Target, a cytotoxic translational repressor of a toxin-antitoxin stability system from Nostocales: MSYQVQVLSTAVQQIERLNSQVQQQVMKKLEDLASNPIPEGARNLAVGENLYLVVINEYRIVYHIQEQDLLITVTKVAHSQDY

Starting design, a 93-residue minibinder: SKEVERILDELEKILMSIAPKTPEELKKLIKRLKKILRDNGITDKEVLESLEDDLEVLYDMVMADPGVSWKVGVEKIINMLRELMEEVKRRNQ

This is the structural model for those sequences.
Amino acid sequence: MSYQVQVLSTAVQQIERLNSQVQQQVMKKLEDLASNPIPEGARNLAVGENLYLVVINEYRIVYHIQEQDLLITVTKVAHSQDY
Amino acid sequence: SKEVERILDELEKILMSIAPKTPEELKKLIKRLKKILRDNGITDKEVLESLEDDLEVLYDMVMADPGVSWKVGVEKIINMLRELMEEVKRRNQ
Repeated sequence: MSYQVQVLSTAVQQIERLNSQVQQQVMKKLEDLASNPIPEGARNLAVGENLYLVVINEYRIVYHIQEQDLLITVTKVAHSQDY
Repeated sequence: SKEVERILDELEKILMSIAPKTPEELKKLIKRLKKILRDNGITDKEVLESLEDDLEVLYDMVMADPGVSWKVGVEKIINMLRELMEEVKRRNQ
């Protein structure tokens, strides 16, 4: 029942630029996604199939779900601009 | 509604006429579209953020994969905004 989480190379680079505390928060969020891929507050994005966005503090995580393969692919980790 | 369709038609025309090629062009485009929405009384944070989020992701997808169509993505964003704006309008009645 747990999803495998893989992170595309561009998203890895985005995570690596974060300070270690934020990296830990992101990694914990990814771990939570593995067992709950569509948590409360997740947004289904219109521009892709099975493409979702979740927010952690000031960061947005964009990911794709392949349900048949139990696979989550993280495509982007970016700072949120709330205005 | 006719008001929502008029606003979306304006946004769609702009989006179909320009595909941003740099992050700076994308930022200016998003700012312009948000201004159009605000000038037409659409200030709901959910609508403005959804537009920005989907456009940023569409831009990333187009830049990473030449098979991804900007125009097809724009159609999907406009359809999403239509549904969202009509729902927000109903909630505010």

The site on the target comprised strand residues Leu51, Leu53, Arg60, Val62 and Lys76, and loop residues Arg43 to Val47 and Gln81 to Tyr83. The binder met it mainly through helix 3, with helix 4 resting against target Ala46 and Val47. Every structure and binding outcome here was predicted, and nothing was measured. Residues below belong to the binder unless marked as the target's.

## Round 1

Our calculations indicated that p.Asp54Trp + p.Glu56Tyr strongly disfavored complex formation. Asp54 had formed a salt bridge with target Arg43, packed against target Leu45 to Val47, and hydrogen-bonded to that loop's backbone. Glu56, also on helix 3, had only grazed the target. The variant could not be placed reliably. Tryptophan may have crowded the loop, though neither edit was isolated.

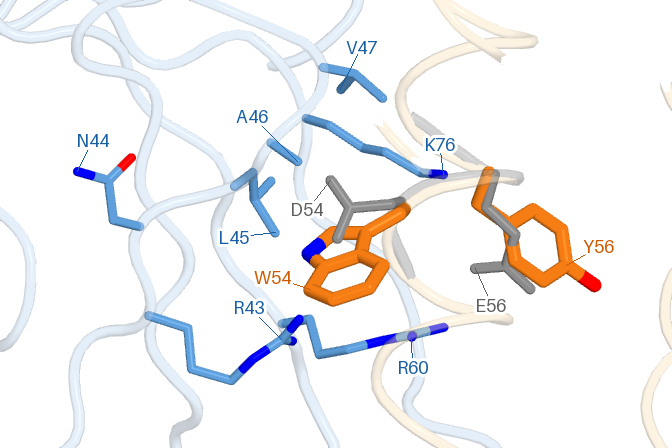
p.Asp54Trp + p.Glu56Tyr laid onto the earlier pose near target Arg43 to Val47, Arg60 and Lys76, with old side chains gray, new ones orange and target residues blue. Only one of the repeated predictions is pictured each time, with dashes for its possible hydrogen bonds; the description keeps to bonds found in a majority of the models.

## Round 2

Predicted binding with p.Asp53Glu + p.Asp60Tyr worsened sharply. On helix 3, Asp53 had paired with target Arg43 and Arg60, and Asp60 with target Lys76. No dependable pose emerged. Lengthening one acid and removing the other plausibly upset this charge pairing.

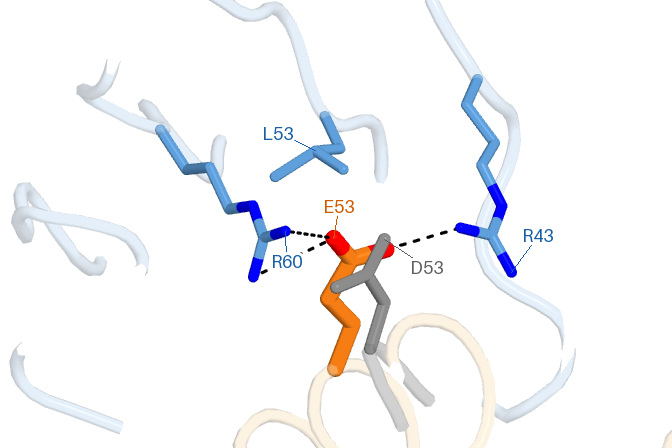
p.Asp53Glu with target Arg43, Leu53 and Arg60.

## Round 3

After p.Glu56Trp, the binder was predicted to bind tighter. Where glutamate had brushed target Arg60 and Lys76, tryptophan packed against target Tyr83. The added nonpolar contact apparently outweighed Val57 losing touch with target Val62. This design became the running best.

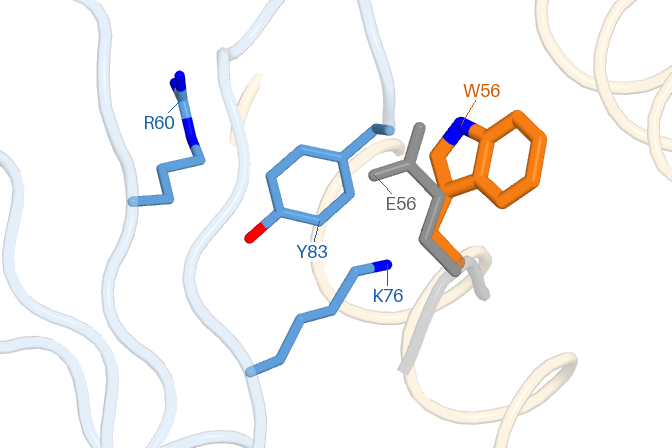
p.Glu56Trp with target Arg60, Lys76 and Tyr83.

## Round 4

Introduced into the running best, p.Glu49Leu + p.Asp60Gly lowered the predicted affinity. Two helix 3 salt bridges disappeared, from Glu49 to target Arg60 and from Asp60 to target Lys76, and neither replacement made a firm contact. Either loss could have mattered, as could glycine's tendency to destabilize helices.

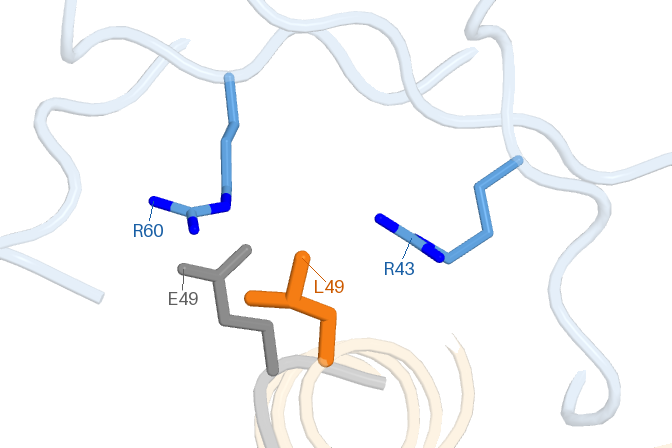
p.Glu49Leu with target Arg43 and Arg60.

## Round 5

The modeled complex suggested that p.Leu58Met left binding about unchanged. Both side chains packed from helix 3 against target Val47, so either hydrophobic shape seemed to serve. Leu58 was retained.

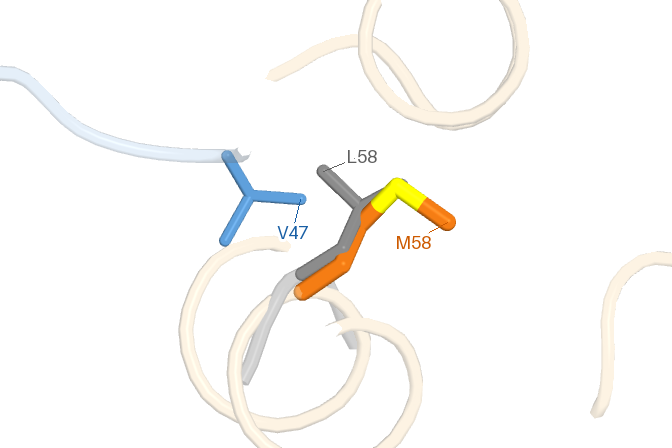
p.Leu58Met with target Val47.

## Round 6

The p.Asp60Gln + p.Lys76Glu change was computed to hurt binding badly. Gln60 still lay against target Lys76 but had no charge for a salt bridge. The binder's own position 76, on helix 4, only skimmed the target loop before and after, while Asp54 lost its packing on target Val47. The blame could not be divided between the edits.

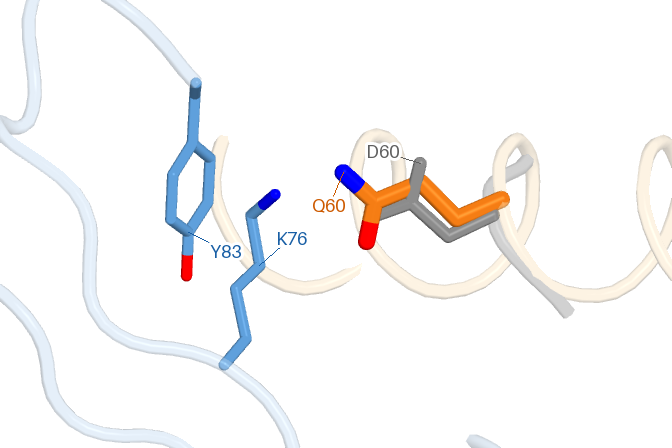
p.Asp60Gln with target Lys76 and Tyr83.

## Round 7

Our calculations indicated that p.Asp53Ser heavily disfavored the complex. Short, neutral serine gave up the salt bridges to target Arg43 and Arg60 and the packing on target Leu53. Asp54 also slipped off target Ala46. This single edit pointed to Asp53 as an anchor between the two arginines.

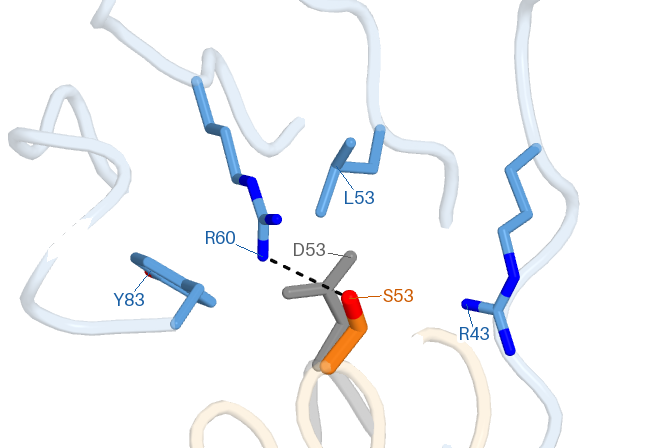
p.Asp53Ser with target Arg43, Leu53, Arg60 and Tyr83.

## Round 8

Modeled binding with p.Asp53Glu + p.Asp60Trp became far worse. Glu53 kept both arginine salt bridges. Trp60 traded its predecessor's salt bridge for packing on target Lys76 and Tyr83 and a hydrogen bond to the latter's backbone. These contacts did not explain so large a drop, though the lost charge or the longer acid may have contributed.

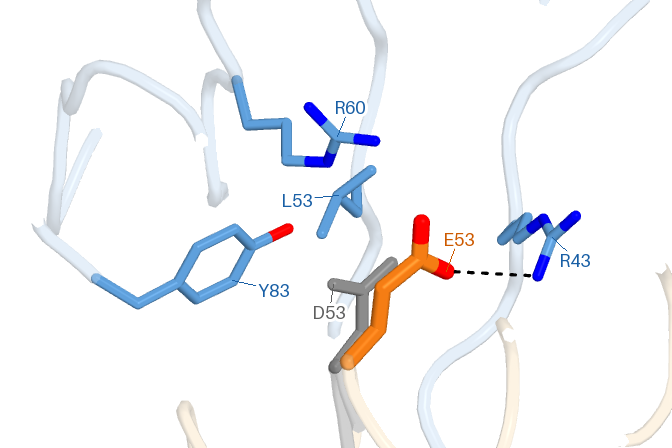
p.Asp53Glu with target Arg43, Leu53, Arg60 and Tyr83.

## Round 9

After p.Asp53Tyr + p.Asp54Ala, the binder was expected to bind much more loosely, and its placement became uncertain. Neither new side chain could pair with the target's arginines, and alanine could not reproduce Asp54's hydrogen bonds to the backbone of target Ala46 and Val47.

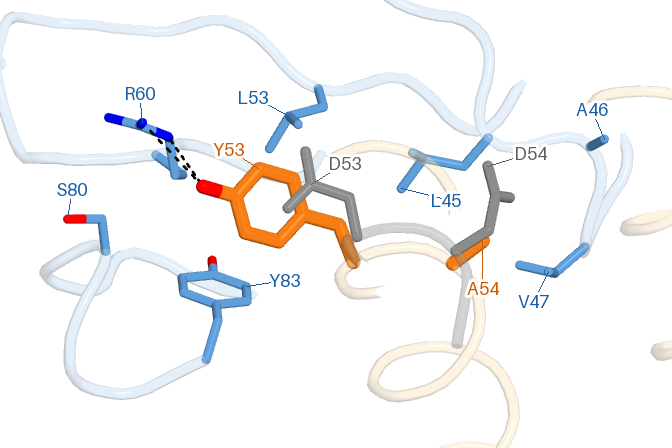
p.Asp53Tyr + p.Asp54Ala with target Leu45 to Val47, Leu53, Arg60 and Tyr83.

## Round 10

Introduced alone, p.Asp60Pro compromised the predicted affinity. The salt bridge to target Lys76 vanished, and Asp53 gained a hydrogen bond to target Tyr83 but stopped packing on target Arg60. Proline may have strained helix 3, yet the one loss shared by every replacement at position 60 so far was the negative charge.

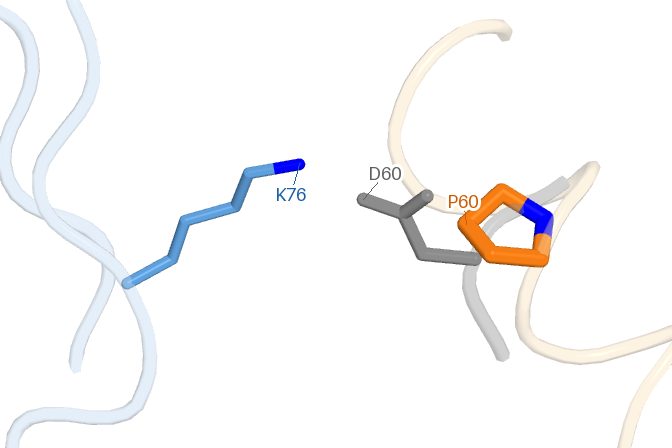
p.Asp60Pro with target Lys76.

## Round 11

The modeled complex suggested that p.Asp53Phe greatly loosened binding. The ring packed against target Arg43, Leu53 and Arg60 but formed no salt bridges. Together with the serine result, this implied that filling the space could not substitute for charge.

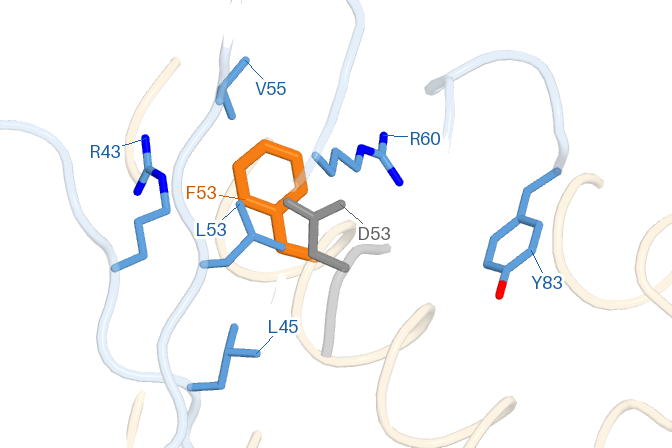
p.Asp53Phe with target Arg43, Leu45, Leu53, Val55, Arg60 and Tyr83.

## Round 12

The p.Glu49Lys + p.Asp54Ala change was predicted to damage binding severely, and no trustworthy complex resulted. Lysine put a positive charge where Glu49 had paired with target Arg60, and alanine removed the side chain that hydrogen-bonded to the target loop. Either could have been responsible.

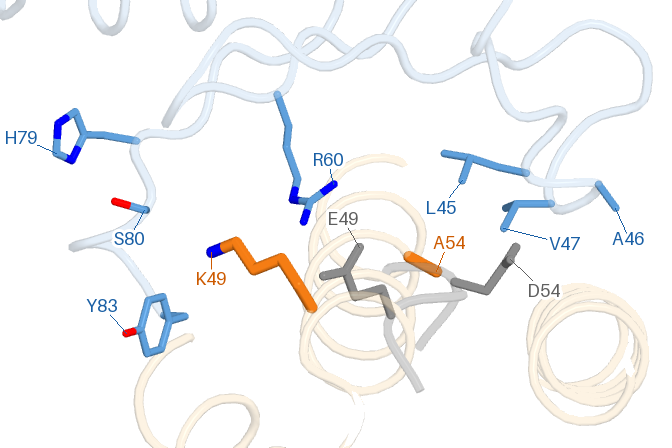
p.Glu49Lys + p.Asp54Ala with target Leu45 to Val47, Arg60 and Tyr83.

## Round 13

Our calculations indicated that p.Asp54Tyr + p.Met61Ile strongly disfavored association. Both original helix 3 residues had packed on target Val47, and the variant found no convincing pose. Tyrosine was perhaps too bulky to sit against the loop backbone, although the branched isoleucine could not be cleared.

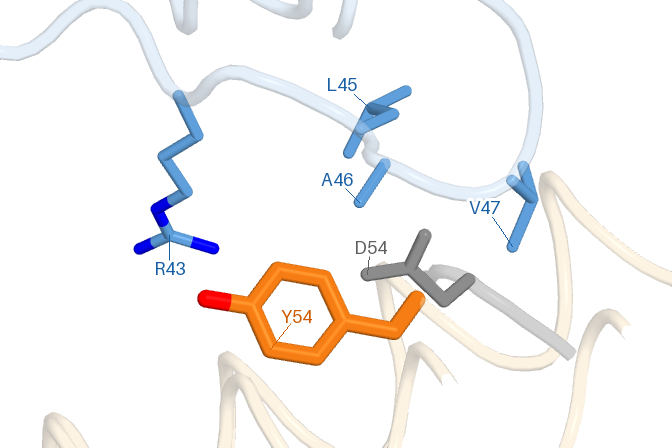
p.Asp54Tyr with target Arg43, Leu45, Ala46 and Val47.

## Round 14

Predicted binding with p.Trp56Met + p.Met80Arg improved. Met56 kept the packing on target Tyr83, so an aromatic ring seemed unnecessary there. On helix 4, Arg80 preserved methionine's contact with target Ala46 and added a hydrogen bond to the backbone of target Asn44.

Elsewhere, Lys27 and Glu52 reached target Tyr83 and Val57 regained target Val62, while Ser50 lost its hydrogen bond to target Arg43 and Asp53 its packing on target Arg60. Neither edit could be credited alone, and both entered the running best.

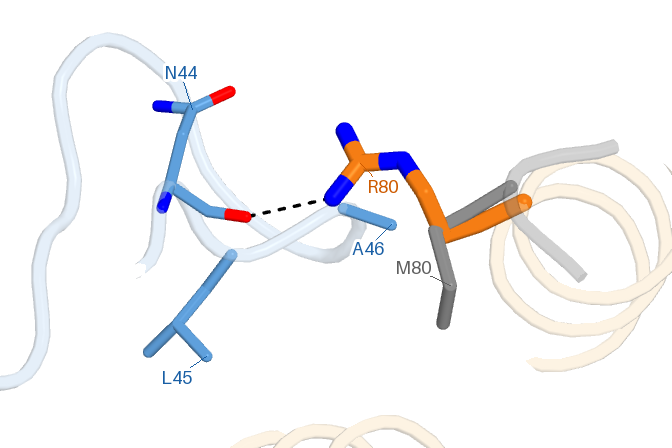
p.Met80Arg with target Asn44, Leu45 and Ala46.

## Round 15

After p.Pro23Lys + p.Asp54Asn, the binder was expected to bind tighter. On helix 2, where proline had made no lasting contact, Lys23 hydrogen-bonded to the backbone of target Asp82 and Tyr83, despite the like charge of target Lys76 nearby. Asn54 stopped packing on target Ala46 but kept both backbone hydrogen bonds, suggesting that size and polarity mattered more there than charge.

Ser50 and Asp53 gained hydrogen bonds to target Arg43 and Tyr83, respectively, while Lys27, Glu52 and Asp60 lost packing contacts. The two edits were carried forward together into the running best.

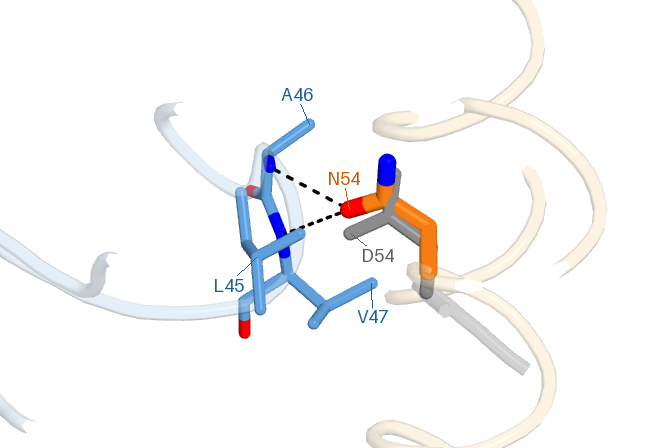
p.Asp54Asn with target Leu45, Ala46 and Val47.

## Round 16

Introduced together, p.Lys23Glu + p.Val57Tyr cut the predicted affinity steeply. Glu23 let go of the target's C-terminal residues, perhaps repelled by their acidic groups, and Lys27 lost a hydrogen bond to the backbone of target Gln81. On helix 3, Tyr57 kept valine's contacts and also reached target Leu51, Thr75 and Lys76. The broader contact either failed to compensate or itself reflected crowding.

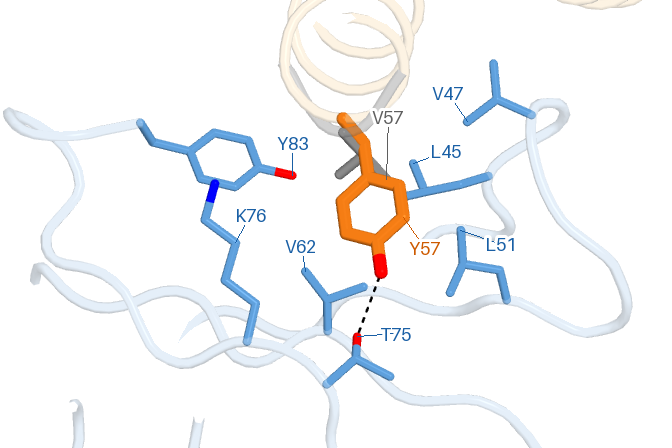
p.Val57Tyr with target Leu45, Val47, Leu51, Val62, Thr75, Lys76 and Tyr83.

## Round 17

The modeled complex suggested that p.Lys23Tyr + p.Ser50Leu loosened binding. Tyr23 merely brushed target Asp82, and Leu50 could not keep serine's hydrogen bond to target Arg43. The salt bridge from Glu46 to that arginine also broke, as did the bond from Asp53 to target Tyr83. The combined polar losses probably accounted for the decline.

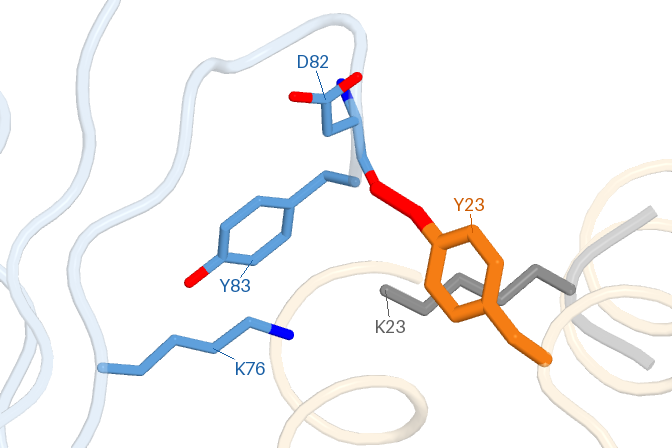
p.Lys23Tyr with target Lys76, Asp82 and Tyr83.

## Round 18

The p.Glu49Asp change was roughly neutral for predicted binding. Glu49 by then paired with target Arg43, and the shorter acid kept that salt bridge, so length seemed to matter little. Glu49 stayed.

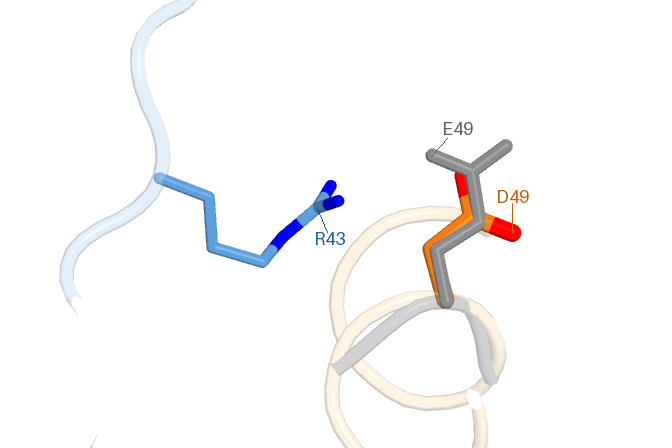
p.Glu49Asp with target Arg43.

## Round 19

Our calculations indicated that p.Glu52Ser had little effect on complex formation. This helix 3 position went from slight contact with target Tyr83 to none that persisted. Lys23 and Asp53 lost hydrogen bonds to that tyrosine while Asp60 regained packing on target Lys76, shifts that may have offset each other. The edit was not kept.

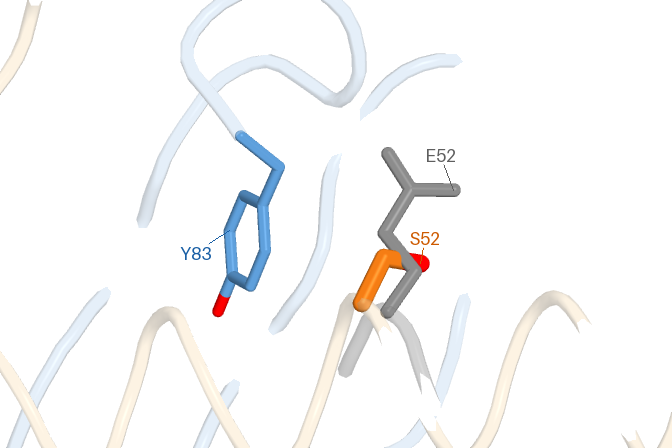
p.Glu52Ser with target Tyr83.

## What the predictions favored

The best design overall came from round 15 and differed from the start by p.Pro23Lys + p.Asp54Asn + p.Glu56Met + p.Met80Arg. It was predicted to bind far better than the starting design, with a confidently modeled interface.

Final design: SKEVERILDELEKILMSIAPKTKEELKKLIKRLKKILRDNGITDKEVLESLEDNLMVLYDMVMADPGVSWKVGVEKIINRLRELMEEVKRRNQ

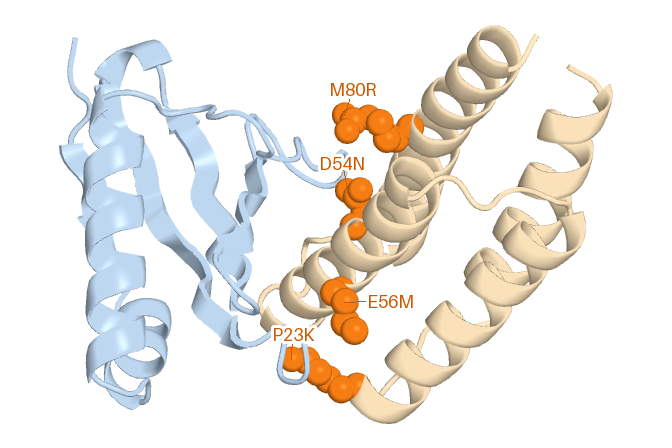
The final complex, with the target pale blue, the binder pale orange and side chains that differ from the start as orange spheres.

The predictions favored acids facing the target's basic residues, above all Asp53 between target Arg43 and Arg60, and Asp60 against target Lys76. Either acid served at position 49, which joined Glu46 and Ser50 around target Arg43. Position 54 suited a compact polar side chain, asparagine or aspartate, able to hydrogen-bond to the backbone of target Ala46 and Val47.

Nonpolar contact came from Val57, Met61, Ile77 and leucine or methionine at 58 around target Val47, and from tryptophan or methionine at 56 against target Tyr83. Lys23 and Arg80 reached target backbone at the edges of the site, although each arrived with a partner edit.

The predictions argued against removing the charge at 53 or 60, even in exchange for more packing. With less certainty, because the edits came in pairs, they also argued against glutamate at 53, alanine or aromatic rings at 54, tyrosine at 57, and replacing Lys23 or Ser50.